Nanobody mutations against a bacterial phosphatidylethanolamine-binding protein

Target, bacterial phosphatidylethanolamine-binding protein: MEAMKISSPAFAHNQQIPSRYTCDGDDINPPLHIENIPAGTKSLALIVEDPDAPSGLWVHWLLWNIAPHQAEIGENSSPKEAMAGRNDFRRTAYGGPCPPSGSHRYIFRLFALDRLLPLAGGSSKQQLEAAMEGHVLGSAQLIGLYSRQ

Starting nanobody, numbered sequentially along the chain: QVQLQESGGGLVQAGGSLRLSCAASGRTWTIRYMGWFRQAPGKEREFVAAIRLALGSTYDADSVKGRFAISRDNAKNTVYLQMNSLKPEDTAVYYCAALLGTDDPRIEEEYDYWGQGTQVTVSS

The two are predicted to dock like this:
């Protein structure tokens, strides 16, 4: 059984995120592909964050209750019926990379869960992590890099 | 987390010009748009102009099109509103605002941070 995987047709792991998906372009979410979802998965969750931000960790996107058969998330879209949380831009929509200096890592963390989460839309990363505790069947991550010119 | 300070307001005769400045400080890398709104006595606050900081594209209200121009200096985290051919109806408090997302920058309710405002008075 191969491990769960998250990838993007727009950039490879540890490679630069195209400017289209950043503040220097359309500021929309990149397309994502999901493979090898564990048996028994009832939902997926996604946390996108920048650990290199000047203020510490910066949350760019939070999704949960993604359908367990979801193989793709298209660019500029959210999965049907998924819930979205409030990121550090005070929005529930994806906010793209905009590092003030240097190259930052943008980590797309995917979690397979054994249940749907009874968590209201607009909830924080902290609330999402608390709701996931004890329910994670597997995880995967994709790292993109971005620096501004 | 973001602070905005307007400057450049004052008294000017009709037909004159004035340039407003808005300096942003704090977590300025989080800002997608900066905009100007104005509120005349007894009226609702209204959109004047906005600029997408990264791309430079601009939006103008119809009432000021051709007379006002918004611009930016990203190195100084500052936007400007050049106001030409001023009319008495342009008299208002002008507010700078910052928008963190890609929401419609003409919609007041989408903005996250606001300055204290600067008075512009156009005498006839």
């Amino acid at each position: 059984m191969e491990a769960m995987k998250i990838s993007s047709p727009a950039f490879a792991h540890n490679q630069q995120i195209p400017s289209r998906y950043t503040c220097d372009g359309d500021d929309i979410n990149p397309p994502l592909h999901i493979e090898n979802i564990p048996a028994g998965t009832k939902s997926l969750a996604l946390i996108v964050e920048d650990p290199d931000a000047p203020s510490g960790l910066w949350v760019h996107w939070l999704l949960w209750n993604i359908a367990p058969h979801q193989a793709e998330i298209g660019e500029n879209s959210s999965p049907k019926e998924a819930m979205a949380g409030r990121n550090d831009f005070r929005r529930t929509a994806y906010g793209g990379p905009c590092p003030p200096s240097g190259s930052h890592r943008y980590i797309f963390r995917l979690f397979a869960l054994d249940r749907l989460l009874p968590l209201a839309g607009g909830s924080s990363k902290q609330q999402l992590e608390a709701a996931m505790e004890g329910h994670v069947l597997g995880s995967a991550q994709l790292i993109g890099l971005y620096s501004r010119q | 987390q973001v602070q905005l300070q307007e400057s450049g307001g004052g008294l000017v005769q009709a037909g004159g010009s004035l340039r407003l400045s808005c300096a942003a400080s704090g977590r300025t890398w989080t800002i997608r748009y900066m905009g100007w709104f104005r509120q005349a006595p007894g009226k609702e606050r209204e959109f004047v102009a906005a600029i997408r900081l990264a791309l430079g594209s601009t939006y103008d209200a119809d009432s000021v099109k051709g007379r006002f121009a918004i611009s930016r200096d990203n190195a100084k985290n500052t936007v400007y509103l050049q106001m030409n051919s001023l009319k008495p109806e342009d008299t208002a408090v002008y507010y700078c605002a910052a928008l963190l997302g890609t929401d419609d920058p003409r919609i007041e309710e989408e903005y996250d941070y606001w300055g204290q405002g600067t008075q512009v008075t156009v005498s006839s």

All structures and binding effects described here are computed predictions that have not been tested by experiment.

1. Binder W29 rests against target P54 and P100, and binder L100 against target F89. What happens with W29I and L100P together? Result: A large predicted loss relative to the starting design, with no reliable placement of the nanobody. Isoleucine lacks the broad ring that suits proline surfaces, and proline may distort the binder's CDR3 loop, so either mutation could be responsible.

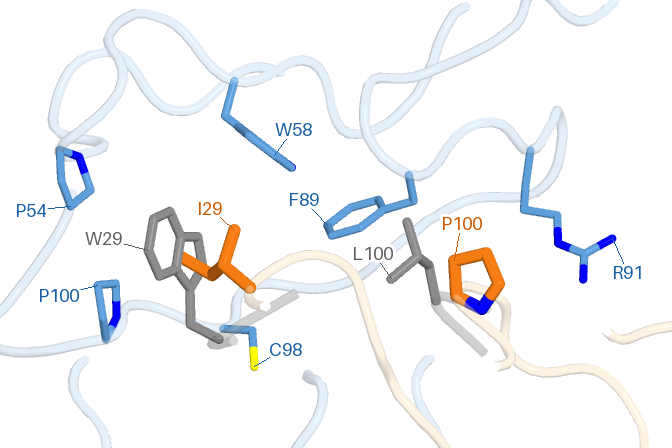
W29I and L100P near target P54, F89 and P100, with old side chains gray, new ones orange and target residues blue. Only one of the repeated predictions is pictured each time, with dashes for its possible hydrogen bonds; the discussion ignores those that don't recur across predictions.

2. In CDR3, L100 touches target F89 and T102 touches target D27. How does a design with L100S and T102S fare? Result: Predicted binding falls far below that of the starting design, and the binding geometry is uncertain. Two small serines may leave too little surface for packing, though their effects cannot be separated.

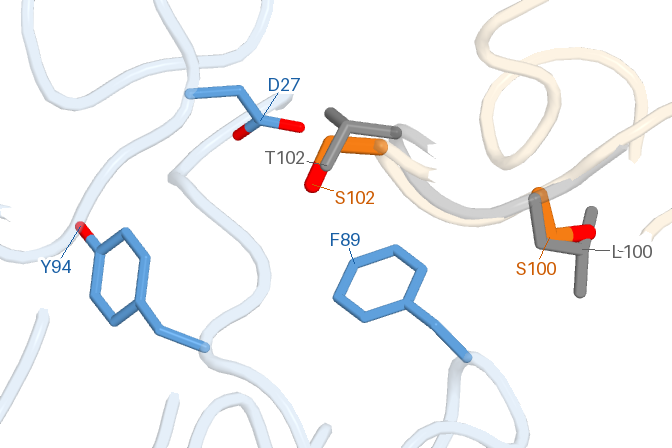
L100S and T102S with target D27, F89 and Y94.

3. Binder T30 lies against target W58 and F89, while binder Y113 contacts and hydrogen-bonds to target R90. What do T30S and Y113E do? Result: A predicted gain, making this the best design so far, and both mutations carry forward. S30 keeps both aromatic neighbors, and E113 forms a salt bridge with target R90. The new charge pair is a plausible cause, but neither mutation is tried alone.

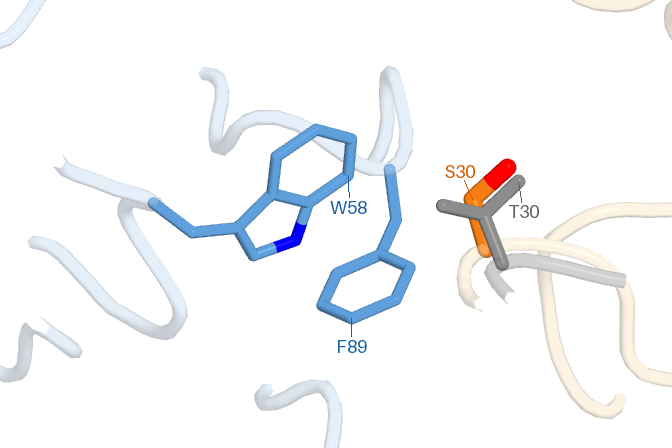
T30S beside target W58 and F89.

4. R32, in the binder's CDR1, touches target C23 and F89, forms a salt bridge with D27 and hydrogen-bonds to the G96 backbone. What follows from R32L? Result: A large predicted loss against the best design so far, with no dependable model of the complex. Leucine can supply neither the charge nor the hydrogen bond, which suggests that hydrophobic contact alone is insufficient here.

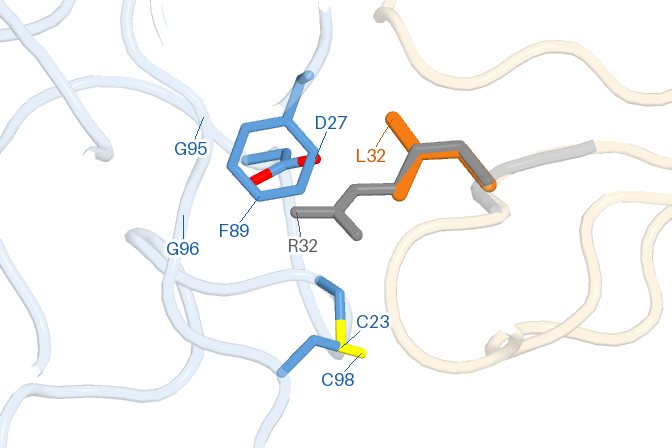
R32L overlaid on the earlier design's pose, near target C23, D27, F89 and G96.

5. In CDR2, R52 hydrogen-bonds to the target backbone at C23 and G25. What is the effect of R52K? Result: The predicted loss is large. K52 retains only the bond to G25. Lysine preserves the charge, so arginine's flat, branched end with its several hydrogen-bond donors probably suits this target loop better.

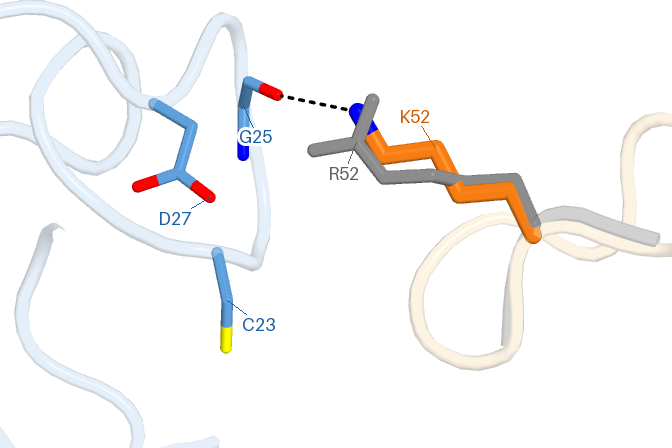
R52K beside target C23, G25 and D27.

6. Binder R32 pairs with target D27 and also contacts C23, F89 and G96, while binder E113 pairs with target R90. How do R32K and E113G change things? Result: They bring a large predicted loss and leave the nanobody's position unresolved. Lysine may fail to reproduce arginine's contacts, and glycine cannot form a salt bridge, so both may contribute.

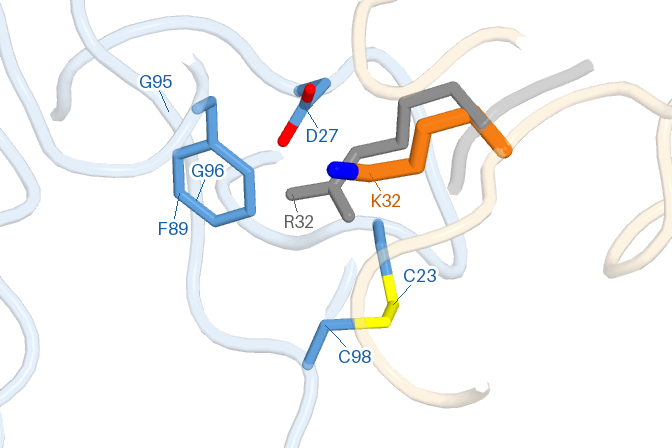
R32K among target C23, D27, F89 and G96.

7. Binder A54 only grazes target C23, D24 and R148, and binder D103 forms a salt bridge with target R91. What comes of A54G with D103E? Result: This pair gives a predicted gain and joins the best design so far. G54 remains at the edge of contact, while E103 keeps the salt bridge and also packs against R91. Binder L55 now meets target G25, but R52 loses its hydrogen bond to target C23, L100 its contact with target F89, and E110 its backbone hydrogen bond to target R91. Glutamate's reach or glycine's flexibility may allow a better fit, although these mixed changes do not settle the cause.

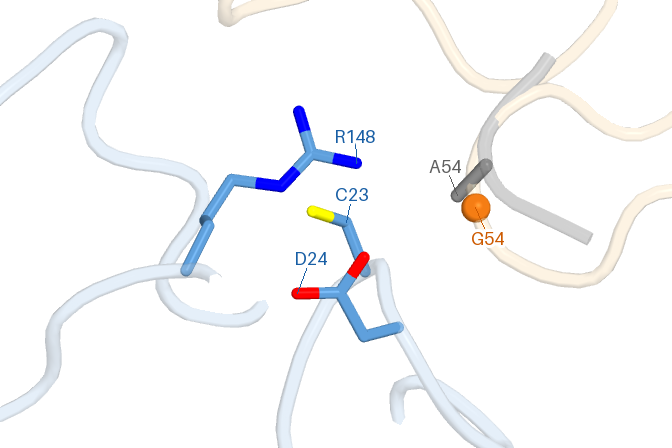
A54G near target C23, D24 and R148.

8. Binder R52 now hydrogen-bonds to the target's G25 backbone, and binder L100 leans on target R90. What happens with R52K and L100G? Result: A large loss is predicted. K52 only skims target G25 and D27, G100 hardly reaches target F89 and R91, and binder S30 loses contact with F89. R52K was already costly alone, so the share due to L100G is unclear.

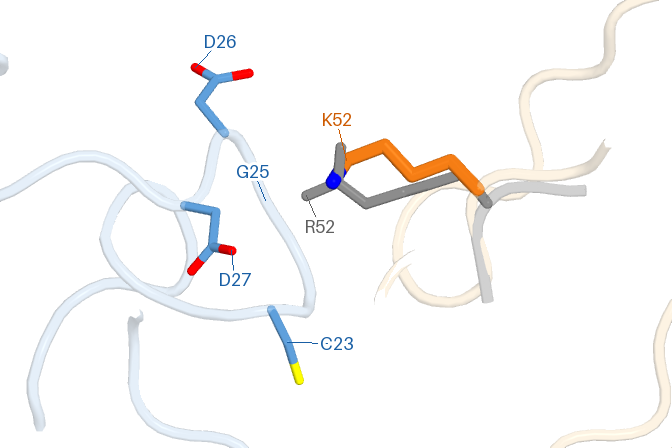
R52K with target C23, G25, D26 and D27.

9. G101, in CDR3, makes only faint contact with target R91. How does G101M fare? Result: This single mutation causes a large predicted loss, and no trustworthy binding arrangement emerges. There may be no room for methionine, or the loop may need a backbone shape that glycine adopts more easily.

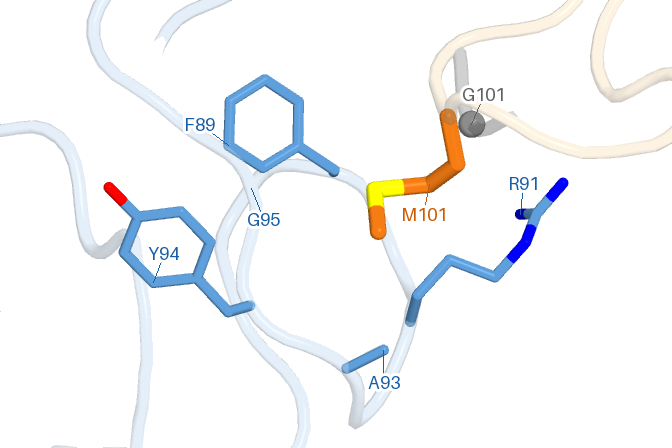
G101M near target F89, R91, A93 and Y94.

10. Binder W29 sits among target P54, S55, W58, C98 and P100, while binder L100 touches target R90. What do W29Y and L100I do? Result: The design shows a large predicted loss and cannot be placed reliably. Both mutations preserve chemical class, so the smaller ring or the branching near isoleucine's backbone may upset a fit that depends on shape.

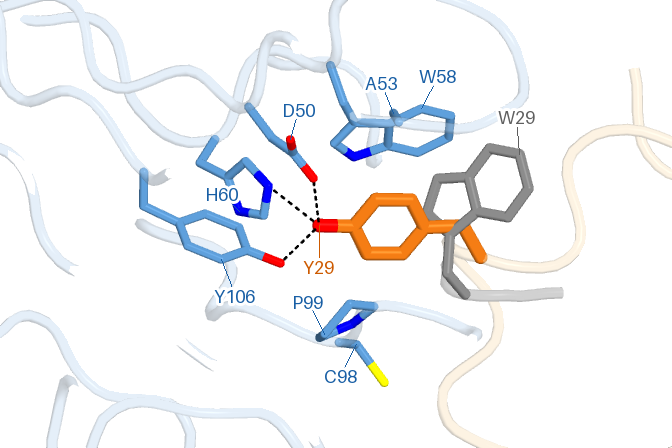
W29Y with target A53, W58, C98 and P99.

11. Binder W29 occupies the patch around target P54, W58 and P100, and binder L55 lies against target G25. What is the effect of W29I with L55H? Result: A large predicted loss, with contacts too uncertain to interpret. Both designs containing W29I fare poorly, which points toward a need for the tryptophan ring, but each includes a second mutation.

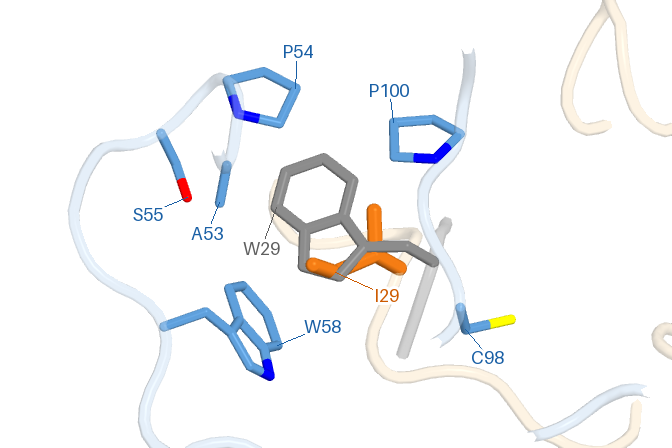
W29I among target P54, S55, W58, C98 and P100.

12. Binder S30 touches target W58 and F89, and binder R32 engages target C23, D27, F89 and G96. What follows from S30Y and R32A? Result: Predicted binding drops sharply, and the model finds no convincing pose. Alanine gives up arginine's polar interactions, which could be explanation enough, and tyrosine may also crowd the target's aromatic rings.

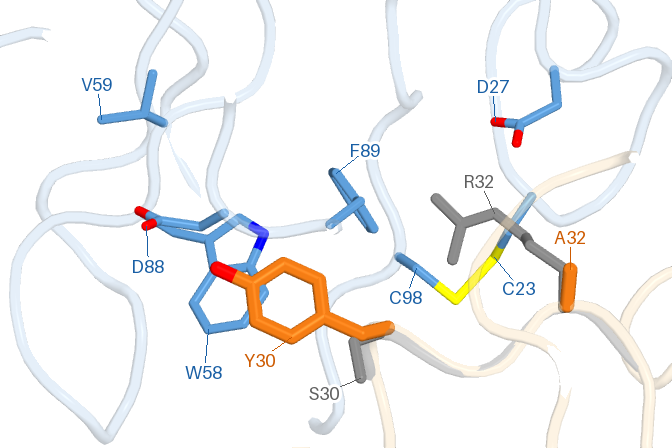
S30Y and R32A overlaid on the earlier design's pose, near target D27, W58 and F89.

13. Binder R32 bonds to target D27 and the G96 backbone, while binder L55 contacts target G25. How do R32Y and L55Q perform? Result: The pair produces a large predicted loss, without a well-defined complex. Tyrosine offers bulk and a hydroxyl but no positive charge for D27. The other mutations of R32 make it the likelier cause, although L55Q is not tried separately.

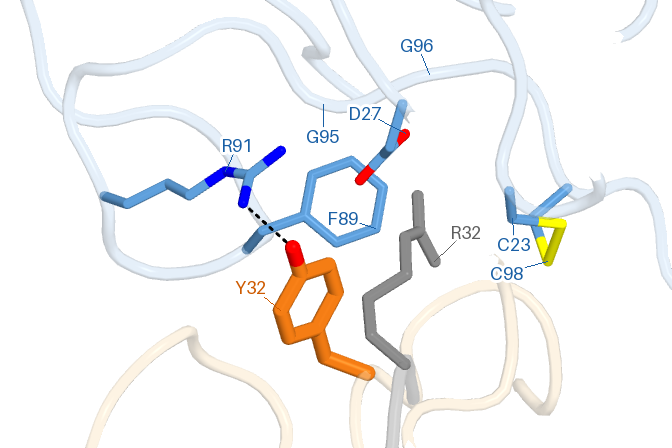
R32Y near target C23, D27, F89 and G96.

14. In CDR1, R27 rests on target W58, and W29 touches target P54, S55, W58, C98 and P100. What happens with R27Y and W29Y? Result: A predicted loss, though a milder one than in design 10. Y27 contacts target S55 and W58. Y29 keeps P54, W58 and P100 and hydrogen-bonds to S55, but no longer packs against C98. Binder L100 regains target F89, and binder E110 its backbone bond to target R91. These additions may not make up for tryptophan's larger surface, though R27Y could also contribute to the loss.

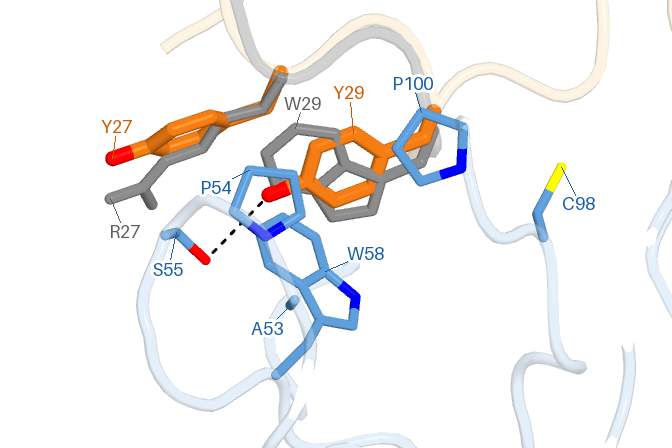
R27Y and W29Y with target P54, S55, W58, C98 and P100.

15. L55, in CDR2, lies against target G25. What does L55K do? Result: Predicted binding is essentially unchanged, and the best design so far keeps leucine. K55 maintains the G25 contact and adds a salt bridge with target D26. The cost of ordering a flexible lysine and displacing water from the charges may cancel the attraction.

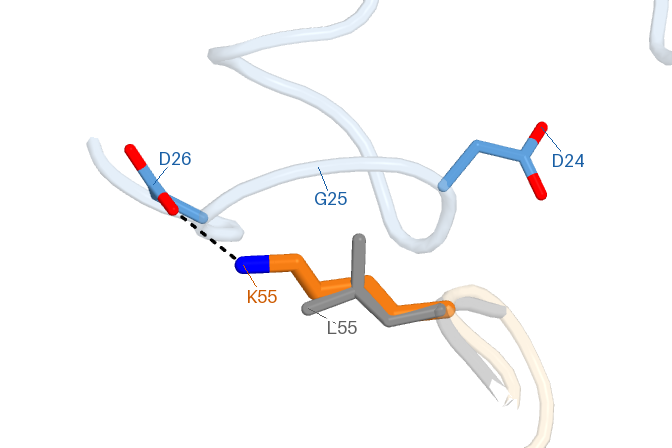
L55K beside target D24, G25 and D26.

16. Binder R27 rests against target W58. How does R27H fare? Result: A gain is predicted, and H27 becomes part of the best design so far. Histidine keeps the W58 contact, and binder L100 again packs against target F89. A compact, mostly neutral ring may suit W58 better than a long, charged side chain, or the benefit may come through the adjustment in CDR3.

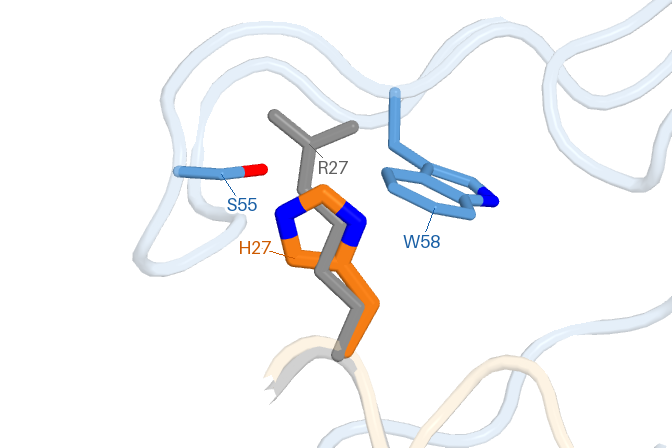
R27H beside target S55 and W58.

17. Binder G54 lightly brushes target C23, D24 and R148. What is the effect of G54D? Result: A large predicted loss, with no reliable pose. Alanine and glycine are both accommodated here, so aspartate may be too bulky or be repelled by target D24, despite the nearby R148.

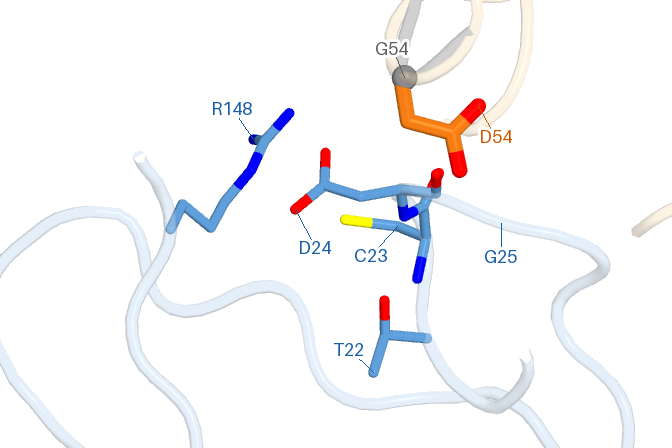
G54D overlaid on the earlier design's pose, near target C23, D24 and R148.

18. Binder L55 touches target G25. What comes of L55I? Result: There is no appreciable predicted gain or loss, so leucine stays. I55 makes the same contact with G25. Together with L55K, this suggests that the position tolerates differences in both shape and charge.

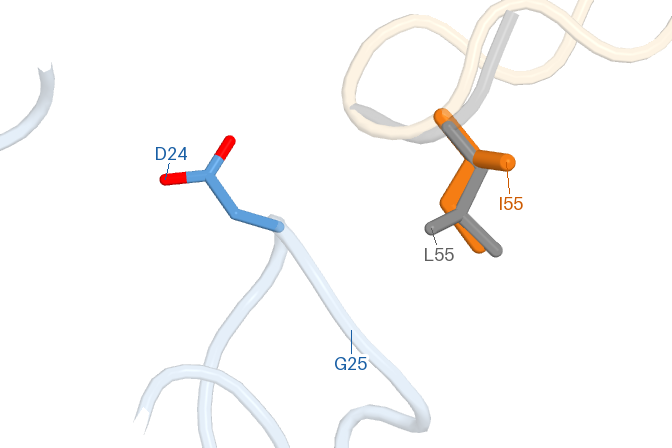
L55I beside target D24 and G25.

The best design overall is design 16, which carries R27H, T30S, A54G, D103E and Y113E. It shows a large predicted gain over the starting nanobody, and its interface is modeled with confidence.

Final sequence: QVQLQESGGGLVQAGGSLRLSCAASGHTWSIRYMGWFRQAPGKEREFVAAIRLGLGSTYDADSVKGRFAISRDNAKNTVYLQMNSLKPEDTAVYYCAALLGTEDPRIEEEYDEWGQGTQVTVSS

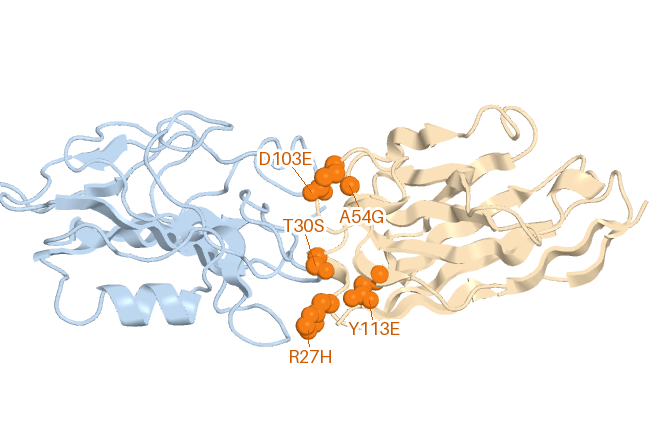
The whole final complex, with the target pale blue, the binder pale orange and side chains that differ from the start as orange spheres.

Against this target, the predictions favor arginine at binder positions 32 and 52. R32 combines a salt bridge to target D27 with a hydrogen bond to the G96 backbone and packing against C23 and F89, while R52 bonds to the target's G25 backbone. Every design that replaces either shows a large predicted loss, even with lysine. Tryptophan appears best at position 29, where it spans target P54, S55, W58, C98 and P100, though that evidence comes only from paired mutations. Nearby, the favored design places binder H27 against target W58 and a small S30 against target W58 and F89.

In CDR3, the predictions favor acidic side chains facing the target's arginines: E103 and D112 with target R91, and E113 with target R90. The binder's E110 backbone also bonds to R91, L100 packs against target F89 and R90, and T102 meets target D27. Keeping L100 is the cautious choice, although it is never mutated alone. Binder position 55 is more permissive, accepting leucine, isoleucine or lysine about equally. The predictions argue against an acidic residue at binder position 54 or a bulky one at 101, and the favored design has glycine at both.